# Side-chain changes in a minibinder against a KWG Leptospira protein

The target was the protein designated KWG Leptospira, from Candidatus Accumulibacter; the sequence used may represent a single domain. Its binding site spanned strands and adjoining loops, mixing tryptophans and other hydrophobic residues with polar side chains and accessible backbone groups.

Target sequence: MSFFREGMARVWSDGKFGFIDRSGRQVITARFDSAEDFSDGLALVREGEKRKFIDKTGKTVLEASWERVSAFGDGLAAAKDGKLWGYVDKSGKWLIAPRYSYARPFWNGLAAVTDGGRSLWIDRRGTIVWQAQP

Starting minibinder, 63 residues: MSELKKEMEELLEKFAKLNEEAKEFMEKWLETPEEEIDENFKKHFPEYFKFMLKRLEEEAKKQ

The predicted pose of the binder on its target:
């Protein structure tokens, strides 16, 4: 049994993932081949060959066509396009174009990224608010 | 236990004292598989968390 995140926990049943609430009621029936925890109201799941973000009712919000994509945080997810990461909104539009070698989800207004060997905190505009010493 | 691991555990305790959301944030970072982590990013983990911790502590004082 997984930890609860945003009132939902992943459950494995008959070879598929679904989701339960804190009372143990199955809110989203087991049908996914893989599933990540809910974050910012959405969960990344895979059904067959399709990766997608679903809401807490199990409804698809966004198809995940990127090679790699993070959980959503503060309305954005880190998404990899080729070798570089940027950030997309919940409609799949780039808010910050791909430019980072590594990127983590936004949390509390900031995201941890790397850019050309530099370790940075950035804000939602991509403005550097902190840089680690080399 | 390495000095890095001990330092990160001490930081986690400080995050946990702030609130459960901050504790959960740091725990998710620590659960990231090593092969998914940029090595330069990993070496700066304490500095990333120290900056965020200072920011969160200042925000808590304003409330």
């Amino acid at each position: 049994m997984s930890f609860f995140r945003e009132g939902m926990a992943r459950v494995w049943s008959d070879g598929k993932f679904g989701f339960i609430d804190r009372s143990g009621r199955q809110v989203i029936t087991a049908r996914f081949d893989s599933a990540e925890d809910f974050s910012d109201g959405l969960a990344l799941v895979r059904e067959g060959e399709k990766r997608k973000f679903i809401d807490k009712t199990g409804k698809t919000v966004l198809e995940a066509s990127w090679e790699r994509v993070s959980a959503f945080g503060d309305g954005l997810a880190a998404a990899k396009d080729g070798k570089l990461w940027g950030y997309v909104d919940k409609s799949g539009k780039w808010l910050i174009a791909p430019r980072y070698s590594y990127a983590r989800p936004f949390w509390n207004g900031l995201a941890a990224v790397t850019d050309g060997g530099r370790s940075l905190w950035i804000d939602r505009r991509g403005t550097i608010v902190w840089q680690a010493q080399p | 236990m390495s000095e890095l691991k001990k330092e990160m555990e001490e930081l986690l305790e400080k995050f946990a004292k702030l609130n459960e959301e901050a504790k959960e944030f740091m725990e998710k970072w620590l659960e990231t598989p090593e092969e998914e982590i940029d090595e330069n990013f990993k070496k700066h983990f304490p500095e990333y968390f120290k900056f965020m911790l200072k920011r969160l502590e200042e925000e808590a004082k304003k409330q």

Nothing was tested at the bench, so all structures and binding outcomes here are computed predictions. In the starting model, binder helix 2 lay near target R5, R104 and W107, while helix 3 ran from target Y102 past W121 and W130 to N108. Each variant was built on and compared with the current lead, the best-ranked design up to that point.

## E59->Q

E59->Q, in binder helix 3, was predicted to bind better and became the current lead. Glutamine kept the hydrogen bond that glutamate had made to target N108, and binder M52 and R55 gained contacts with that asparagine. A neutral amide can both donate and accept hydrogen bonds, which may have suited this uncharged partner.

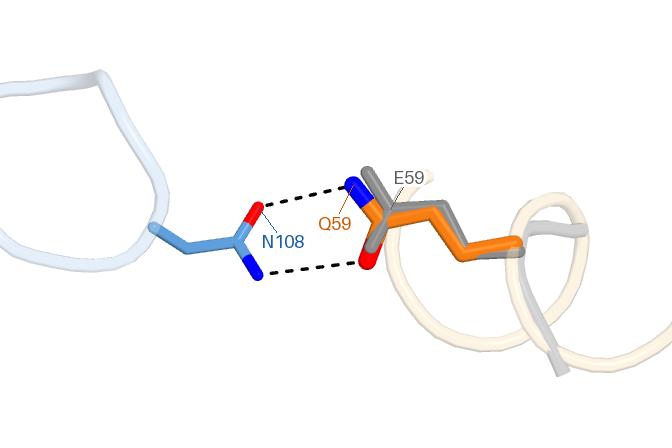
E59->Q beside target N108, with the old side chain in gray, the new one in orange and the target in blue. Only one of the repeated predictions is pictured each time, with dashes for its possible hydrogen bonds; the text counts only contacts that most of the models share.

## F41->V

With F41->V in helix 3, the variant ranked about the same and was not kept. Phenylalanine had touched target Y102, R104, A112 and T114, whereas valine reached only Y102, and the salt bridge from binder E36 to target R68 disappeared. The ring's broader coverage appeared dispensable in this background.

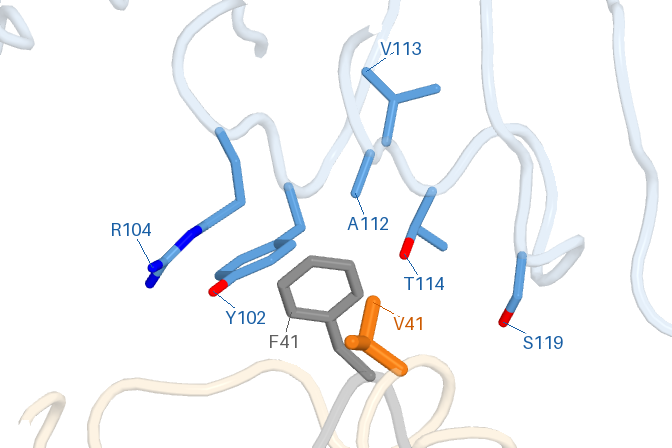
F41->V among target Y102, R104, A112 and T114.

## E24->P

Predicted affinity fell with E24->P in helix 2. Glutamate had only grazed target R5, and proline found no consistent partner, although binder N19 and A22 came against target W107. Proline lacks the backbone NH used in helical hydrogen bonding, so a disturbed helix was a likelier cause than the lost contact.

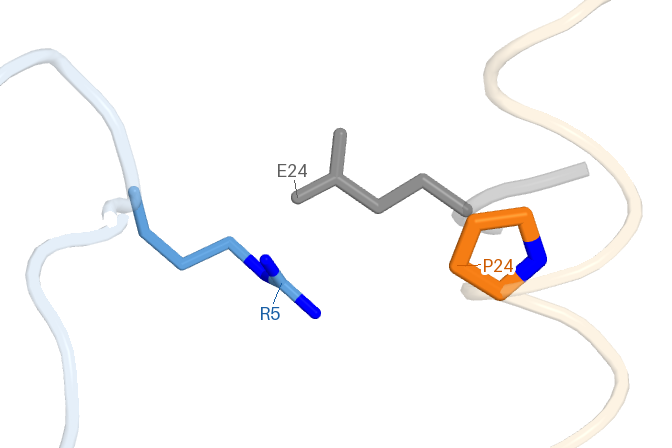
E24->P shown with target R5.

## E47->M

The calculation disfavored E47->M in helix 3. Methionine rested against target W130 as glutamate had, while binder F41 lost touch with target T114. A more hydrophobic neighbor for the tryptophan brought no evident benefit.

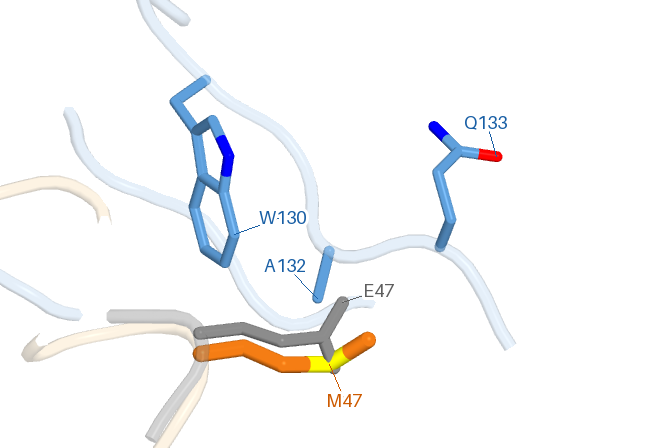
E47->M near target W130, A132 and Q133.

## E47->L

E47->L left predicted affinity essentially unchanged, and the current lead stood. Leucine took over the contact with target W130 without altering the rest of the interface, suggesting that a negative charge was not essential here.

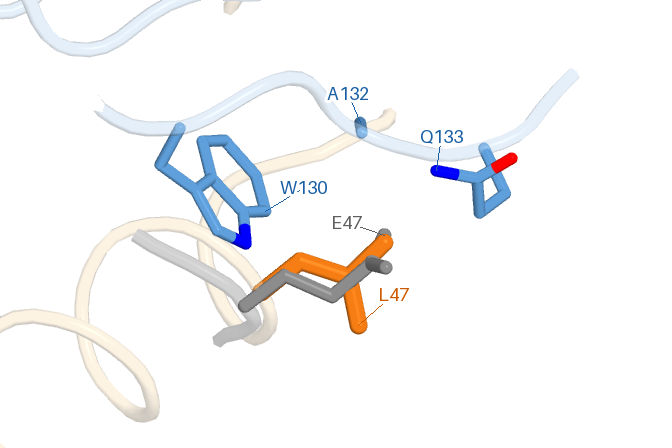
E47->L with target W130, A132 and Q133.

## F41->Y

The F41->Y variant ranked worse. Tyrosine still met target Y102, R104 and T114 but no longer reached A112; elsewhere, binder E21 settled against target W107. Since valine had also given up A112 without penalty, the cost more plausibly came from accommodating the added hydroxyl.

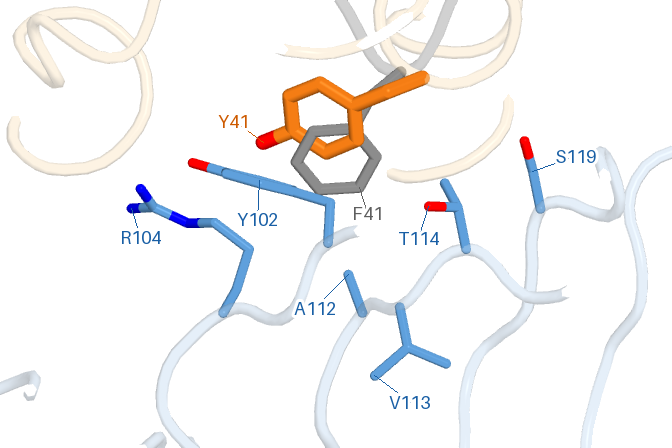
F41->Y alongside target Y102, R104, A112 and T114.

## T32->E

T32->E, in the loop after helix 2, was neither favored nor disfavored and was not carried forward. Threonine's hydrogen bond to target R104 gave way to a salt bridge, plus a hydrogen bond to target Y102. The cost of desolvating and ordering a flexible, charged side chain may have offset these gains.

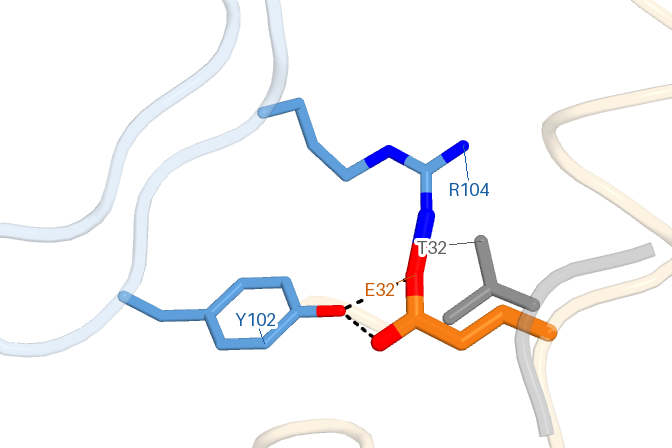
T32->E next to target Y102 and R104.

## E21->I

E21->I, in helix 2, was predicted to bind far worse. Isoleucine pressed against target W107, which glutamate had merely brushed, and binder F25, E27 and K28 found new contacts. However, binder W29 lost its hold on target R104, A112 and W121. The new hydrophobic contact seemingly came with a repositioned helix that sacrificed more valuable packing.

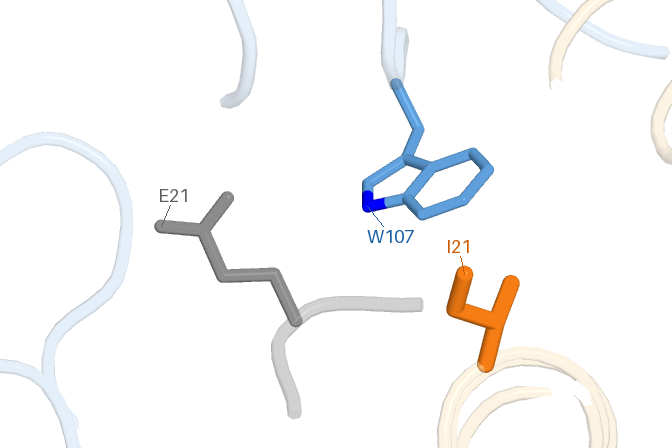
E21->I at target W107, with the old binder superimposed on the new pose.

## W29->Y

Predicted affinity fell when helix 2 carried W29->Y. Tryptophan had spanned target R104, A112 and W121, but tyrosine retained only R104. Binder M52 and R55 also lost contacts with target N108, while binder E21 engaged target W107. The smaller, more polar ring probably covered this surface less well.

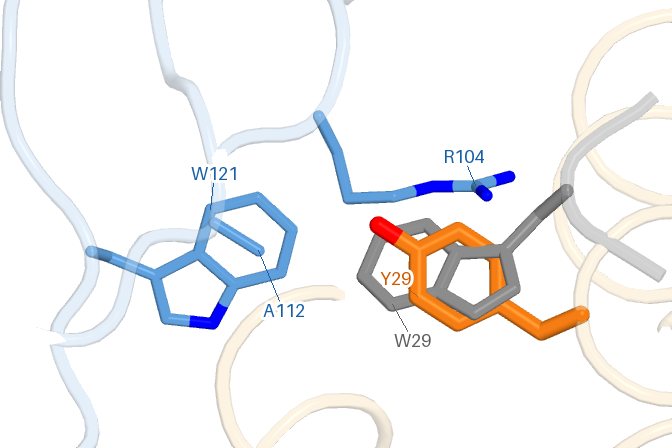
W29->Y with target R104, A112 and W121.

## E47->V

E47->V ranked worse than the current lead. Valine preserved the contact with target W130, but binder W29 parted from target W121 and binder F41 from target T114. Valine's low helix propensity may have contributed, though it could not explain the methionine result. Both of those variants lost the T114 contact, which the leucine variant kept.

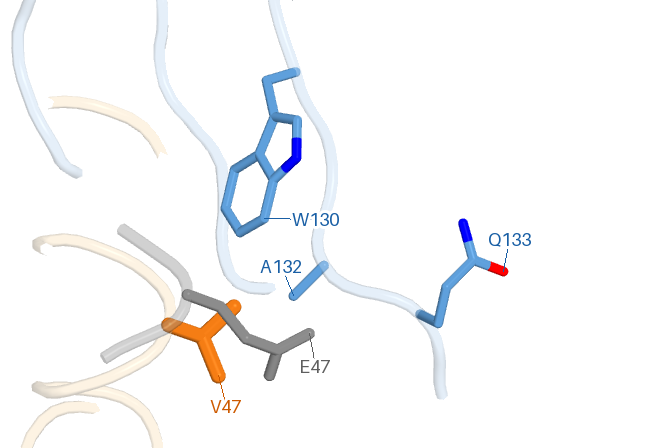
E47->V beside target W130, A132 and Q133.

## A22->R

The calculation strongly disfavored A22->R in helix 2. Alanine had sat just within reach of target W107, and with arginine the binder could not be placed reliably. A long, charged side chain may not have fitted there, but no dependable contacts were available to confirm this.

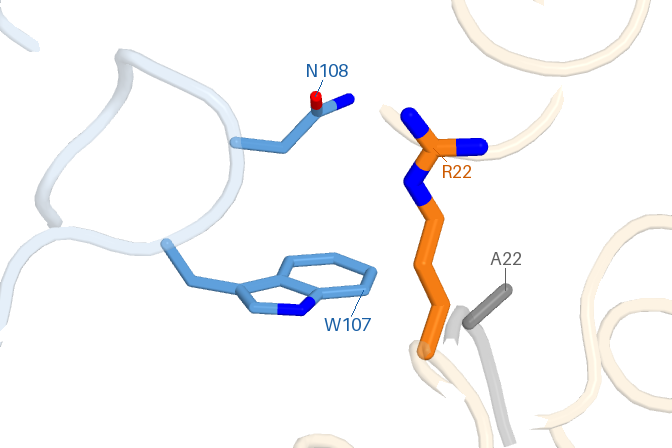
A22->R shown with target W107 and N108.

## Y48->A

Predicted affinity rose with Y48->A in helix 3, and this variant, which retained Q59, became the current lead. Tyrosine had contacted target A112, S119, L120, W121 and W130 and formed hydrogen bonds to the backbone of target V113 and L120. Alanine kept only the W130 contact and the backbone hydrogen bond to W121.

Around it, binder F41 gained packing and a backbone hydrogen bond with target S119, and binder F49 met target W121. Binder W29, E36 and F41 lost contact with target W121, R68 and R104, respectively. Removing the bulky ring may have let helix 3 seat more favorably against the strands, so a side chain rich in contacts was not necessarily the best occupant.

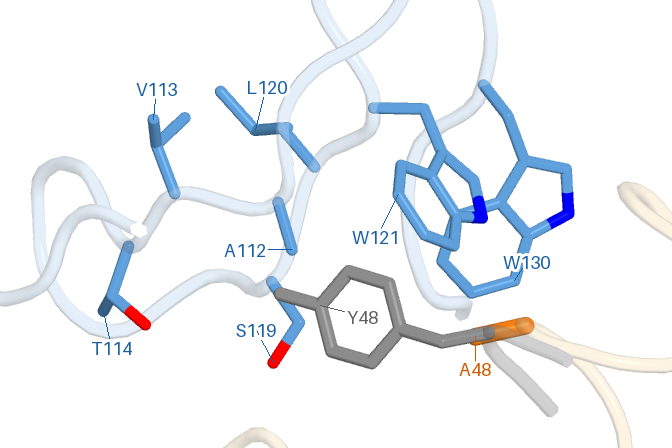
Y48->A among target A112, V113, S119, L120, W121 and W130.

## F25->Y

F25->Y, in helix 2, ranked far worse. The ring stayed against target W107 and added a hydrogen bond to the backbone of target P105, while binder E21 and A22 also engaged W107. Farther away, binder D38 lost its hydrogen bond to target T114, and binder F41 released target S119. Satisfying the hydroxyl may have tilted the binder away from the strands.

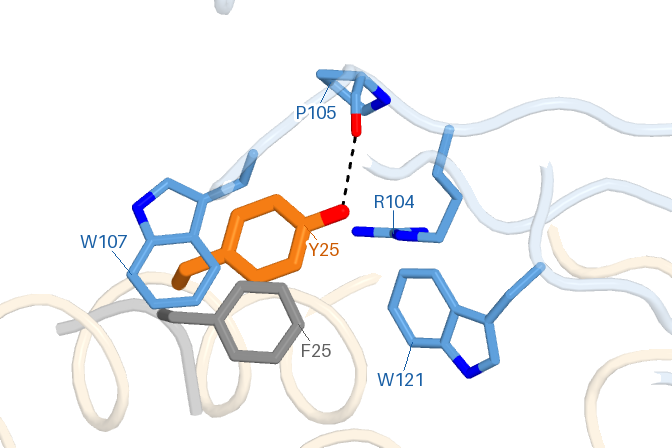
F25->Y near target R104, P105, W107 and W121.

## A48->K

Predicted affinity fell sharply with A48->K. Beyond alanine's contacts, lysine reached target A112, S119 and the L120 backbone, much as tyrosine had, but binder N40 and F41 lost their backbone hydrogen bonds to target S119. Bulk here again appeared to obstruct helix 3, and partly burying a charge probably added to the cost.

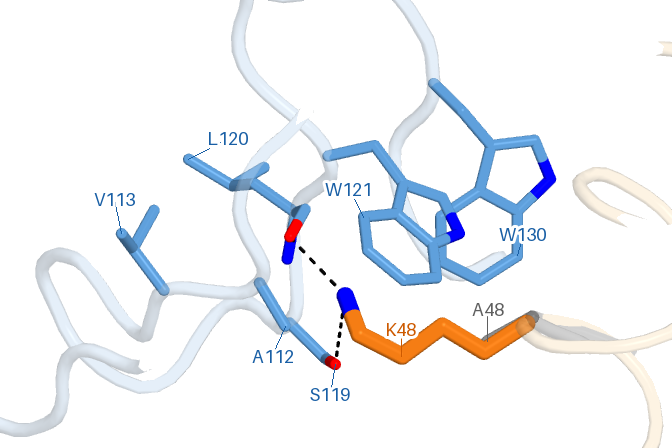
A48->K with target A112, S119, L120, W121 and W130.

## E47->Q

E47->Q was predicted to bind worse. Glutamate made only marginal contact with target W130 in the current lead, whereas glutamine lay against target W130, A132 and Q133 and hydrogen-bonded to the Q133 backbone. Binder E21 and A22 also engaged target W107. These gains were apparently outweighed by the loss of hydrogen bonds from binder D38 to target T114 and from binder N40 and F41 to target S119.

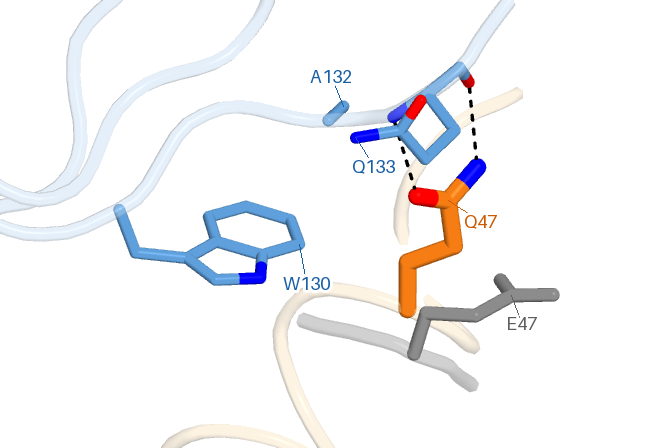
E47->Q alongside target W130, A132 and Q133.

## E21->A

The E21->A variant ranked level with the current lead and was not adopted. Alanine, like glutamate, only skimmed target W107, implying that the original side chain contributed little to the interface.

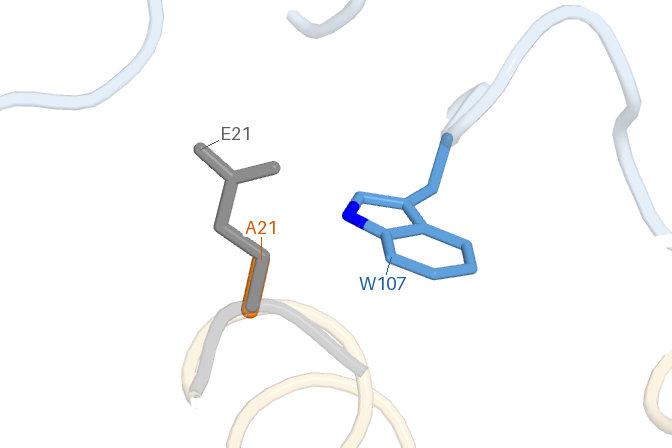
E21->A next to target W107.

## E21->D

E21->D made no appreciable difference to predicted affinity, so glutamate stayed. Aspartate likewise remained at the fringe of target W107. Binder A22 and M52 gained contact with that tryptophan, without evident benefit.

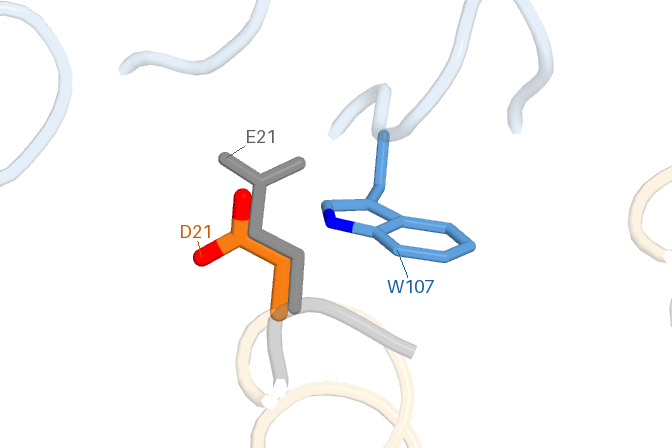
E21->D beside target W107.

## F49->A

F49->A, in helix 3, was disfavored by the calculation. Phenylalanine had leaned on target W121, whereas alanine made no lasting target contact. Earlier pairings returned, including binder W29 with target W121 and binder F41 with target R104, while binder N40 and F41 let go of target S119. The ring therefore seemed to support the arrangement that followed Y48->A.

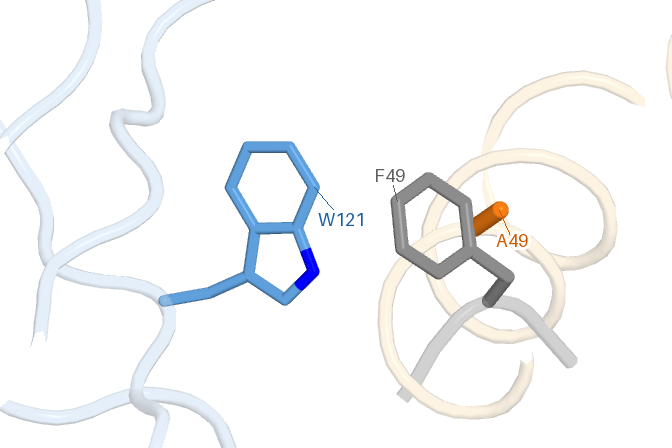
F49->A shown with target W121.

## E59->Q/Y48->A

The best design overall carried E59->Q/Y48->A. It ranked far better than the starting minibinder, and its interface was predicted with confidence.

Final sequence: MSELKKEMEELLEKFAKLNEEAKEFMEKWLETPEEEIDENFKKHFPEAFKFMLKRLEEQAKKQ

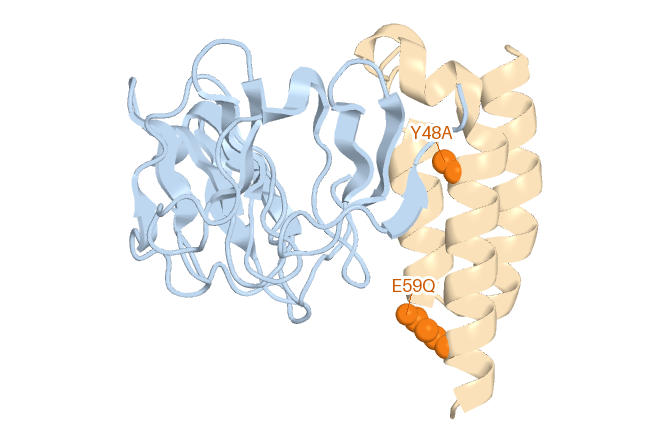
The whole final complex, with the target in pale blue, the binder in pale orange and the side chains changed by E59->Q/Y48->A as orange spheres.

## What the predictions favored

The predictions favored a binder with helix 3 seated along the target's strands. This called for a small residue at binder position 48 and an aromatic ring at 49 against target W121. The arrangement included hydrogen bonds from binder D38 to target T114 and backbone hydrogen bonds linking binder N40 and F41 to target S119; every disfavored variant built on A48 lost at least part of this network. At binder position 59, a neutral amide was preferred to an acid opposite target N108. Binder H44, F51, M52, R55 and L56 also lined the interface but were never varied.

On helix 2, the preferred residues were phenylalanine at 25 against target W107, tryptophan at 29 over target R104 and A112, and alanine rather than arginine at 22. Some binder positions allowed latitude in the backgrounds tested: alanine or aspartate at 21, glutamate at 32, valine at 41 and leucine at 47.

The predictions argued against tyrosine at binder positions 25, 29 and 41, proline at 24, isoleucine at 21, bulky residues at 48, and methionine, valine or glutamine at 47. Added local contacts were a poor guide on their own, since they often came at the expense of contacts elsewhere along the target's strands.